The target is the RCK C-terminal domain of the putative transport protein APJL_0985, from Actinobacillus pleuropneumoniae serotype 3.

Target sequence: QEFDNNQNQQKEGLDTLNVRLTNPNLGGLKLKEIPDFESHTVIYSRLKRNDQLIVPNVDTVLNVGDVLHLVGEKATLHKMQLILGE

Starting nanobody, numbered sequentially along the chain: QVQLQESGGGLVQAGGSLRLSCAVSGSIISNLQMDWYRQAPGKQRELVASLDIVGSADYADSVKGRFTITRDNAKNTVYLQMNSLKPEDTAVYYCHAVRFLSLGSNEHKDYWGQGTQVTVSS

Predicted starting complex, target first:
């Protein structure tokens, strides 16, 4: 389901978090290959790598040291921080 | 049918300022991530400013502190305020919009404007 672009959609409960990818098991994976990717209700809106900013997609390959900008509910962001930042 | 129309480009002396506008039709901009890219001749297009769906902004290091992205929801328009311009900022600037297909998916639709030229003379 997409966000409805023709209706007033409230973004209540959404927060943001920047997480540095420090989990070495995730380096070299595509974004869609993160464990339980489909079960985490999070948008990866931006990625910063070597001082360059990009908009990732599901096929973007992750590097350890990337800073990922996440949009989602606070509890989900905390879970993602534990997964990504270890 | 999301459509983007940039304006506000032009010729400016080094040290000067410009404000780019991107008028959006076919969607409400508060539901979109809004980005500005630029492309100089012979270089790859680069993302210079980004404003996510909750209003968090980020910038390429080369423009941080000089450029500011903002939006006006009532006018359905996103802006790029460019201060302290340098000749290396000379490029075509493109407005870009991202509509995420669902929360928890990074599948999205991308929309691009036609570009507006910014030329910074020494």
């Amino acid at each position: 389901q997409e966000f409805d672009n023709n209706q007033n959609q409230q973004k209540e409960g959404l927060d943001t978090l920047n997480v540095r990818l420090t989990n070495p098991n995730l380096g070299g994976l595509k974004l869609k290959e993160i464990p339980d990717f489909e079960s985490h209700t999070v948008i990866y809106s931006r990625l910063k790598r070597n001082d360059q900013l990009i908009v990732p997609n599901v096929d973007t390959v992750l590097n350890v040291g990337d800073v990922l900008h996440l949009v989602g509910e606070k509890a989900t962001l905390h879970k993602m921080q534990l997964i990504l930042g270890e | 049918q999301v459509q983007l129309q940039e304006s506000g480009g032009g010729l400016v002396q080094a040290g000067g300022s410009l404000r780019l506008s991107c008028a959006v039709s076919g969607s409400i901009i508060s539901n979109l991530q809004m980005d500005w890219y630029r492309q100089a001749p012979g270089k790859q297009r680069e993302l210079v400013a980004s404003l996510d769906i909750v209003g968090s902004a980020d910038y390429a290091d080369s423009v941080k502190g000089r450029f500011t992205i903002t939006r006006d929801n009532a006018k359905n328009t996103v802006y790029l305020q460019m201060n302290s311009l340098k000749p290396e900022d000379t490029a075509v600037y493109y407005c870009h919009a991202v509509r995420f297909l669902s929360l928890g998916s990074n599948e999205h639709k991308d929309y691009w404007g036609q570009g507006t030229q910014v030329t910074v003379s020494s």

All structures and binding outcomes here come from computation, and none has been measured.

What happens when the nanobody's CDR1 takes G26→L and D35→W together? Computed binding goes down, so the starting design remains the baseline. Position 26 makes no lasting contact either way. D35 only grazes the target's V55, whereas tryptophan lies against R46, L53, I54 and V55. Meanwhile, the binder's S50 loses its backbone hydrogen bond and packing with target R46, and its L47 leaves target I54. The large ring may be crowding out its neighbors.

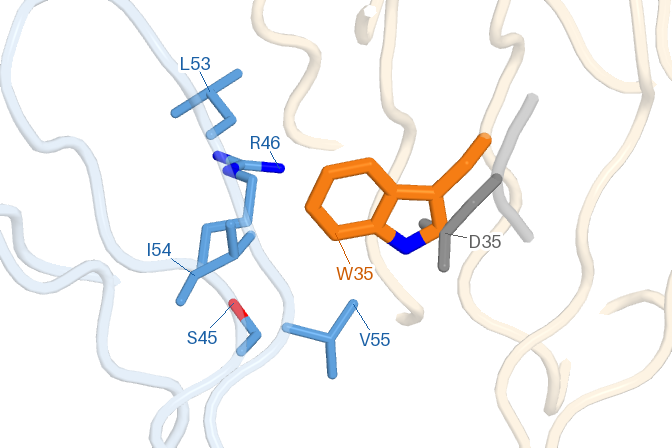
D35→W, with the old side chain in gray, the new one in orange and target residues S45, R46, L53, I54 and V55 in blue. In every panel, a dashed line is a polar contact in that particular model; some don't hold up in repeat predictions, and the text doesn't count them.

How does CDR3 respond to F100→Y with G104→S? The variant ranks higher and becomes the baseline. Tyrosine keeps phenylalanine's packing on the target's I43 but gives up F3. Serine, like glycine, only brushes the target around H40 and T41, and the binder's H108 now meets target N57. Serine may steady the flexible loop, though neither swap can be credited alone.

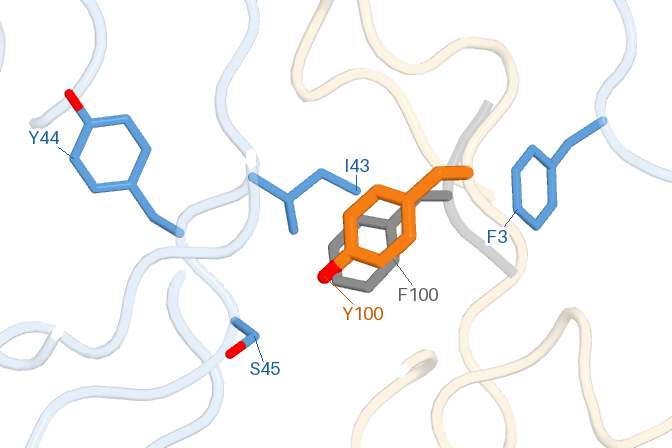
F100→Y beside target residues F3, I43, Y44 and S45.

What about two larger, oilier side chains, S30→L in CDR1 and L51→F in CDR2? The result is a large predicted loss, and both are dropped. The backbone of S30 hydrogen-bonds to the target's K11, while leucine finds no stable contact. Position 51 hardly reaches target R46 in either form. The lost bond could matter, but so could fitting a phenylalanine into the nanobody's own fold.

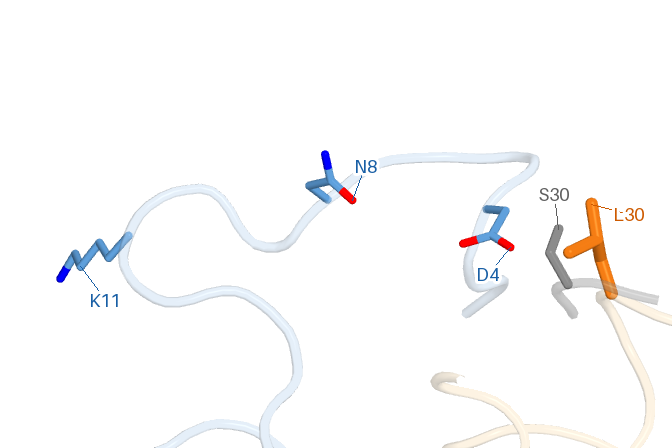
S30→L near target residues D4, N8 and K11.

Does pairing I28→T in CDR1 with H108→Y in CDR3 change anything? Computed binding goes up, and both swaps join the baseline. Threonine gives up isoleucine's faint touch on the target's D4. Tyrosine retains histidine's contact with target N57 and also reaches V55. A longer ring covering a hydrophobic side chain is a plausible benefit, although the threonine may contribute too.

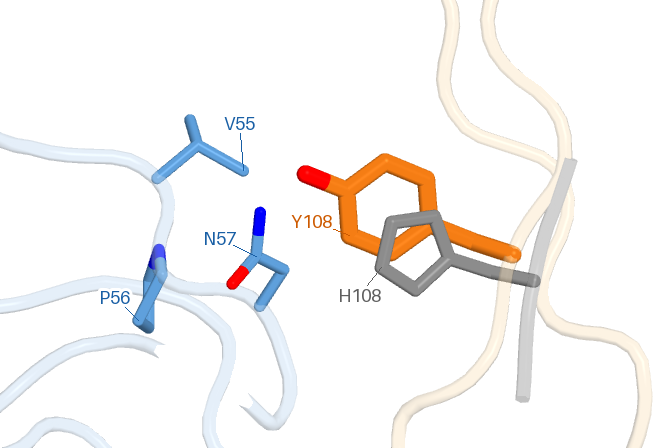
H108→Y with target residues V55, P56 and N57.

Does it matter if A57→G removes a methyl group from CDR2? The variant ranks about level, and the baseline stays. Both residues merely skim the target's R46. The binder's neighboring S56 loses its side-chain hydrogen bond to that arginine, which suggests that this bond is dispensable.

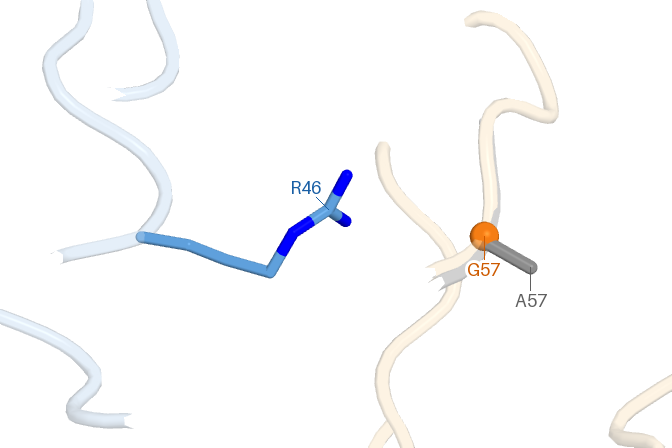
A57→G next to the target's R46.

What if D58→Q neutralizes a charge in CDR2? Predicted binding hardly moves, so the aspartate is kept. D58 rests on the target's R46 and L53 and forms a salt bridge with K48. Glutamine preserves the packing and trades the bridge for contact and a hydrogen bond with H69, while the binder's D52 picks up a salt bridge to target R46. These exchanges may roughly cancel.

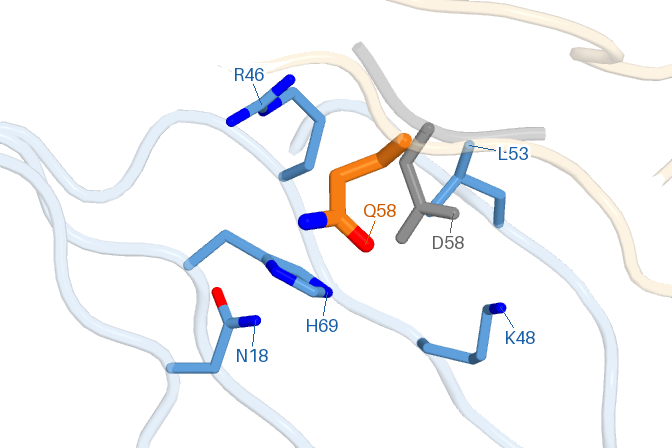
D58→Q among target residues N18, R46, K48, L53 and H69.

What does N106→G do in CDR3? It is expected to hurt, and is not carried forward. Asparagine sits against the target's L31 and Y44 and hydrogen-bonds to the Y44 backbone. Glycine keeps none of this, and the binder's Y108 slips off target V55. This lone swap suggests that the side chain helps hold the loop in place.

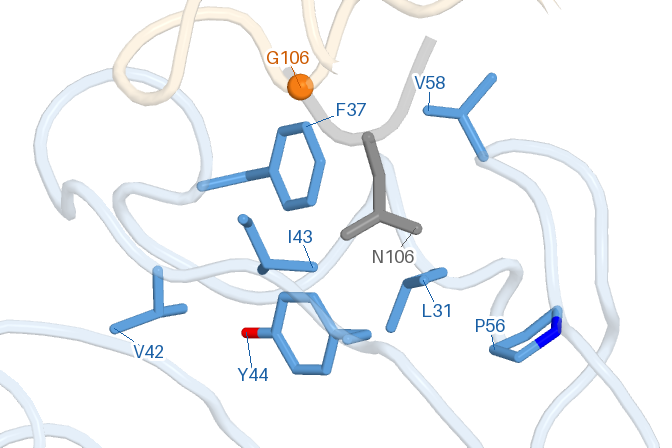
N106→G with target residues including L31, F37 and Y44.

How does the design fare with A57→D in CDR2 and L103→W in CDR3? There is no clear predicted change, and neither is adopted. Aspartate stays at the fringe of the target's R46. Tryptophan keeps leucine's backbone hydrogen bond with target V42 and its packing on I43, adds F3, Q10, L14 and T41, and hydrogen-bonds to Q10. Either the broader contact is worth little or the aspartate offsets it.

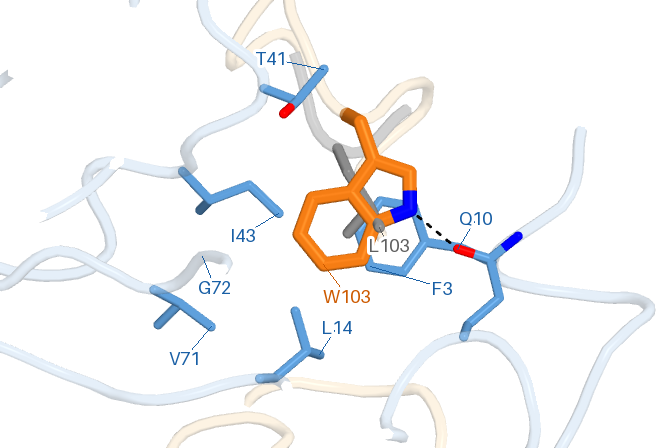
L103→W among target residues including F3, Q10, L14, T41 and I43.

What follows from putting charges into CDR2 with I53→E and S56→K? Computed binding falls sharply, and the baseline stands. Glutamate retains the backbone hydrogen bond to the target's K11 but loses isoleucine's packing on V71. Lysine keeps the backbone bond to target R46, loses serine's side-chain bond and leans on H69. Likely costs are a charge beside a hydrophobic patch and another positive charge near the arginine.

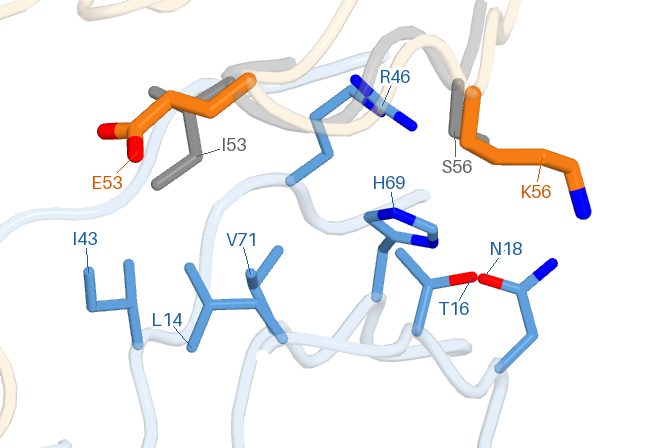
I53→E and S56→K with target residues including L14, R46, H69 and V71.

And if D52→L replaces a CDR2 acid with a hydrophobic residue of similar size? The variant is far inferior by the score and is discarded. Aspartate hydrogen-bonds to the target's H69, whereas leucine can only press against S45, R46 and H69. The binder's Q33 also loses its bond to the target's S45 backbone, and its I53 leaves target V71. This spot appears to need polar pairing more than nonpolar contact.

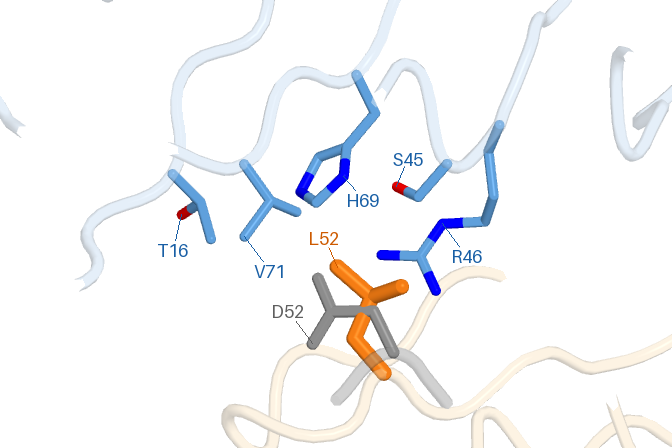
D52→L with target residues including S45, R46, H69 and V71.

What about D52→G in CDR2, combined with Y100→R in CDR3? This ranks much lower, leaving the baseline unchanged. Glycine also forfeits the bond to the target's H69, and the binder's S50 and I53 lose their backbone bonds to target R46 and K11. Arginine still lies on target I43, as tyrosine does. The result fits a role for D52 in organizing CDR2, though the arginine may share the blame.

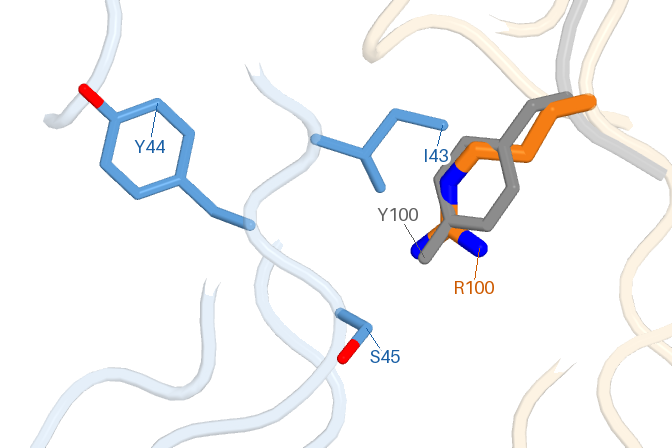
Y100→R beside target residues I43, Y44 and S45.

How does E107→G in CDR3 turn out? It brings a predicted gain and enters the baseline. Glutamate only grazes the target's V58, and glycine has no persistent contact. Elsewhere, the binder's Q33, L47 and S105 gain packing on target S45, V55 and F37, respectively. Its Y59 and D61 lose their bonds to target K48, and its L103 loses the backbone bond with target V42. Shedding an unpaired charge or allowing a different bend may let the loop settle better.

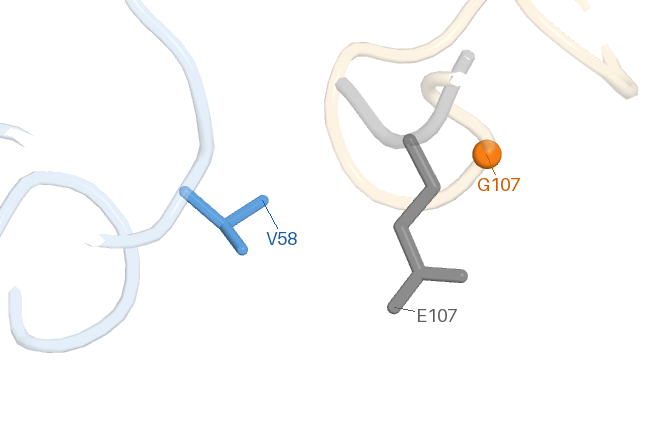
E107→G near the target's V58.

What happens if T28→I in CDR1 and S104→G in CDR3 restore two starting residues? Computed binding drops steeply, so threonine and serine stay. Position 28 remains clear of the target and position 104 barely reaches it. However, the binder's S105 loses its hydrogen bonds to the backbone of target V42 and Y44. S104 may therefore work by shaping the loop for its neighbor, although an effect of position 28 cannot be excluded.

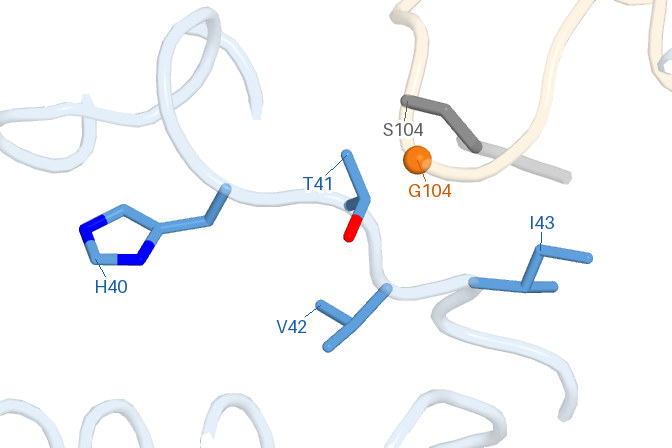
S104→G beside target residues H40, T41, V42 and I43.

How do the branched side chains of Y100→V and S104→I sit in CDR3? They are expected to hurt greatly and are not kept. Valine still contacts the target's I43, and isoleucine, like serine, touches the target only lightly. Yet the whole pose shifts: the binder's S50, I53 and D58 lose bonds to target R46, K11 and K48, respectively. Branching close to the backbone may reshape CDR3 enough to move CDR2.

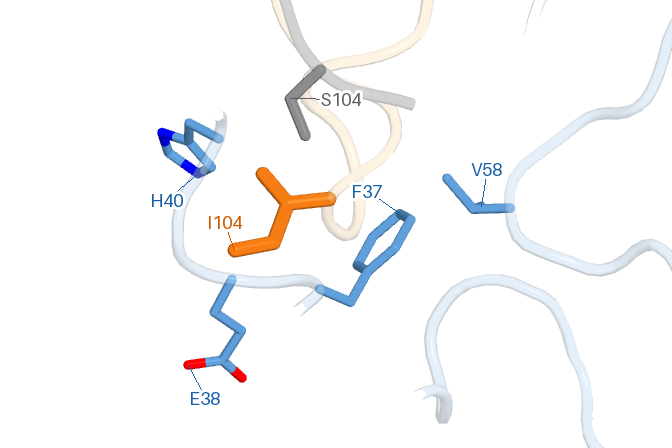
S104→I near target residues F37, E38, H40 and V58, with the old binder laid onto the new pose.

What do two glutamines bring, N31→Q in CDR1 and Y100→Q in CDR3? The predicted loss is large, and the baseline holds. Position 31 loses its light touch on the target's Q7, N8 and K11. Q100 stays on target I43 and adds a hydrogen bond to the Y44 backbone, but the binder's S105 loses its bonds to target V42 and Y44, and its S50 loses the backbone bond to target R46. An aromatic ring at 100 may support the loop in a way glutamine cannot.

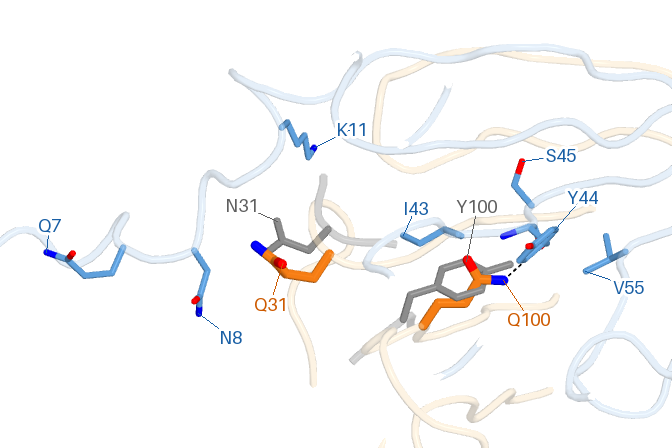
N31→Q and Y100→Q with target residues including Q7, N8, K11, I43 and Y44.

What is the effect of S102→A with S104→D in CDR3? The variant ranks far lower and is set aside. Alanine loses serine's slight contact with the target's T41. D104 packs against target H40 and bonds to it through its own backbone, but the binder's S105 loses its packing on target F37 and its backbone bond with V42. The new attachment may pull the loop out of position.

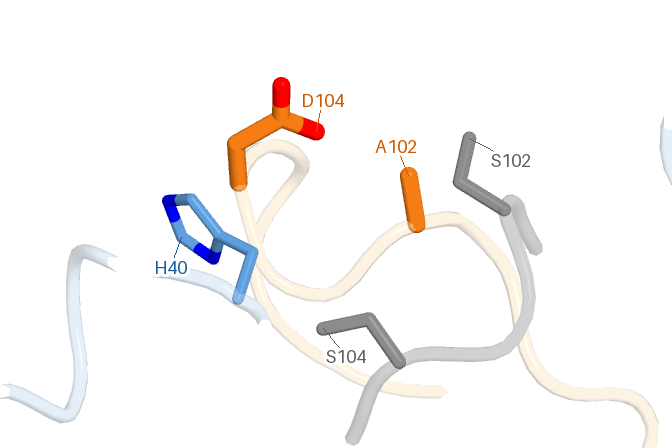
S102→A and S104→D near the target's H40, with the old binder laid onto the new pose.

The best design overall carries I28→T, F100→Y, G104→S, E107→G and H108→Y. It ranks far above the start, and its predicted interface is confident.

Final sequence: QVQLQESGGGLVQAGGSLRLSCAVSGSTISNLQMDWYRQAPGKQRELVASLDIVGSADYADSVKGRFTITRDNAKNTVYLQMNSLKPEDTAVYYCHAVRYLSLSSNGYKDYWGQGTQVTVSS

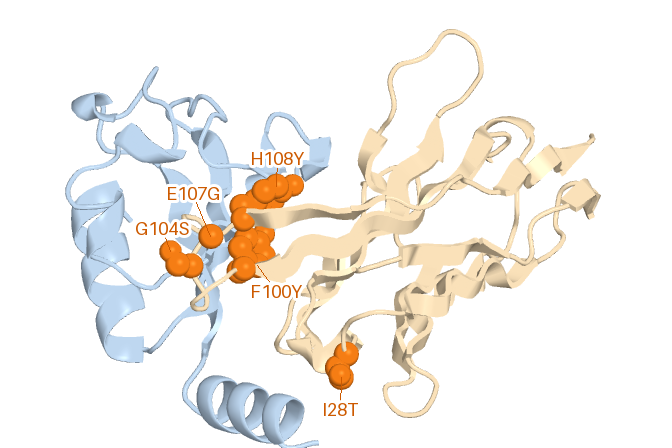
The final complex, with the target in pale blue, the binder in pale orange and side chains that differ from the start as orange spheres.

For this target, the predictions favor a polar CDR2 core with hydrophobic flanks. The binder's S50 and S56 make backbone bonds to target R46, and D52, the best-supported side chain, bonds to target H69. The binder's I53 and V54 cover target L14, L47 covers target L53 to V55, and the S30 and I53 backbones hold target K11. Position 58 tolerates aspartate or glutamine.

In CDR3, the predictions favor an aromatic at 100 against target I43, serine at 104, asparagine at 106, glycine at 107 and tyrosine at 108, though only 106 and 107 are tested alone. This loop lets the binder's S105 bond to the backbone of target V42 and Y44. The predictions argue against removing D52 and, less certainly, against bulk at 30, 35 or 51, charges at 53 or 56, and replacing S104. Added contact is not expected to help when it displaces existing hydrogen bonds.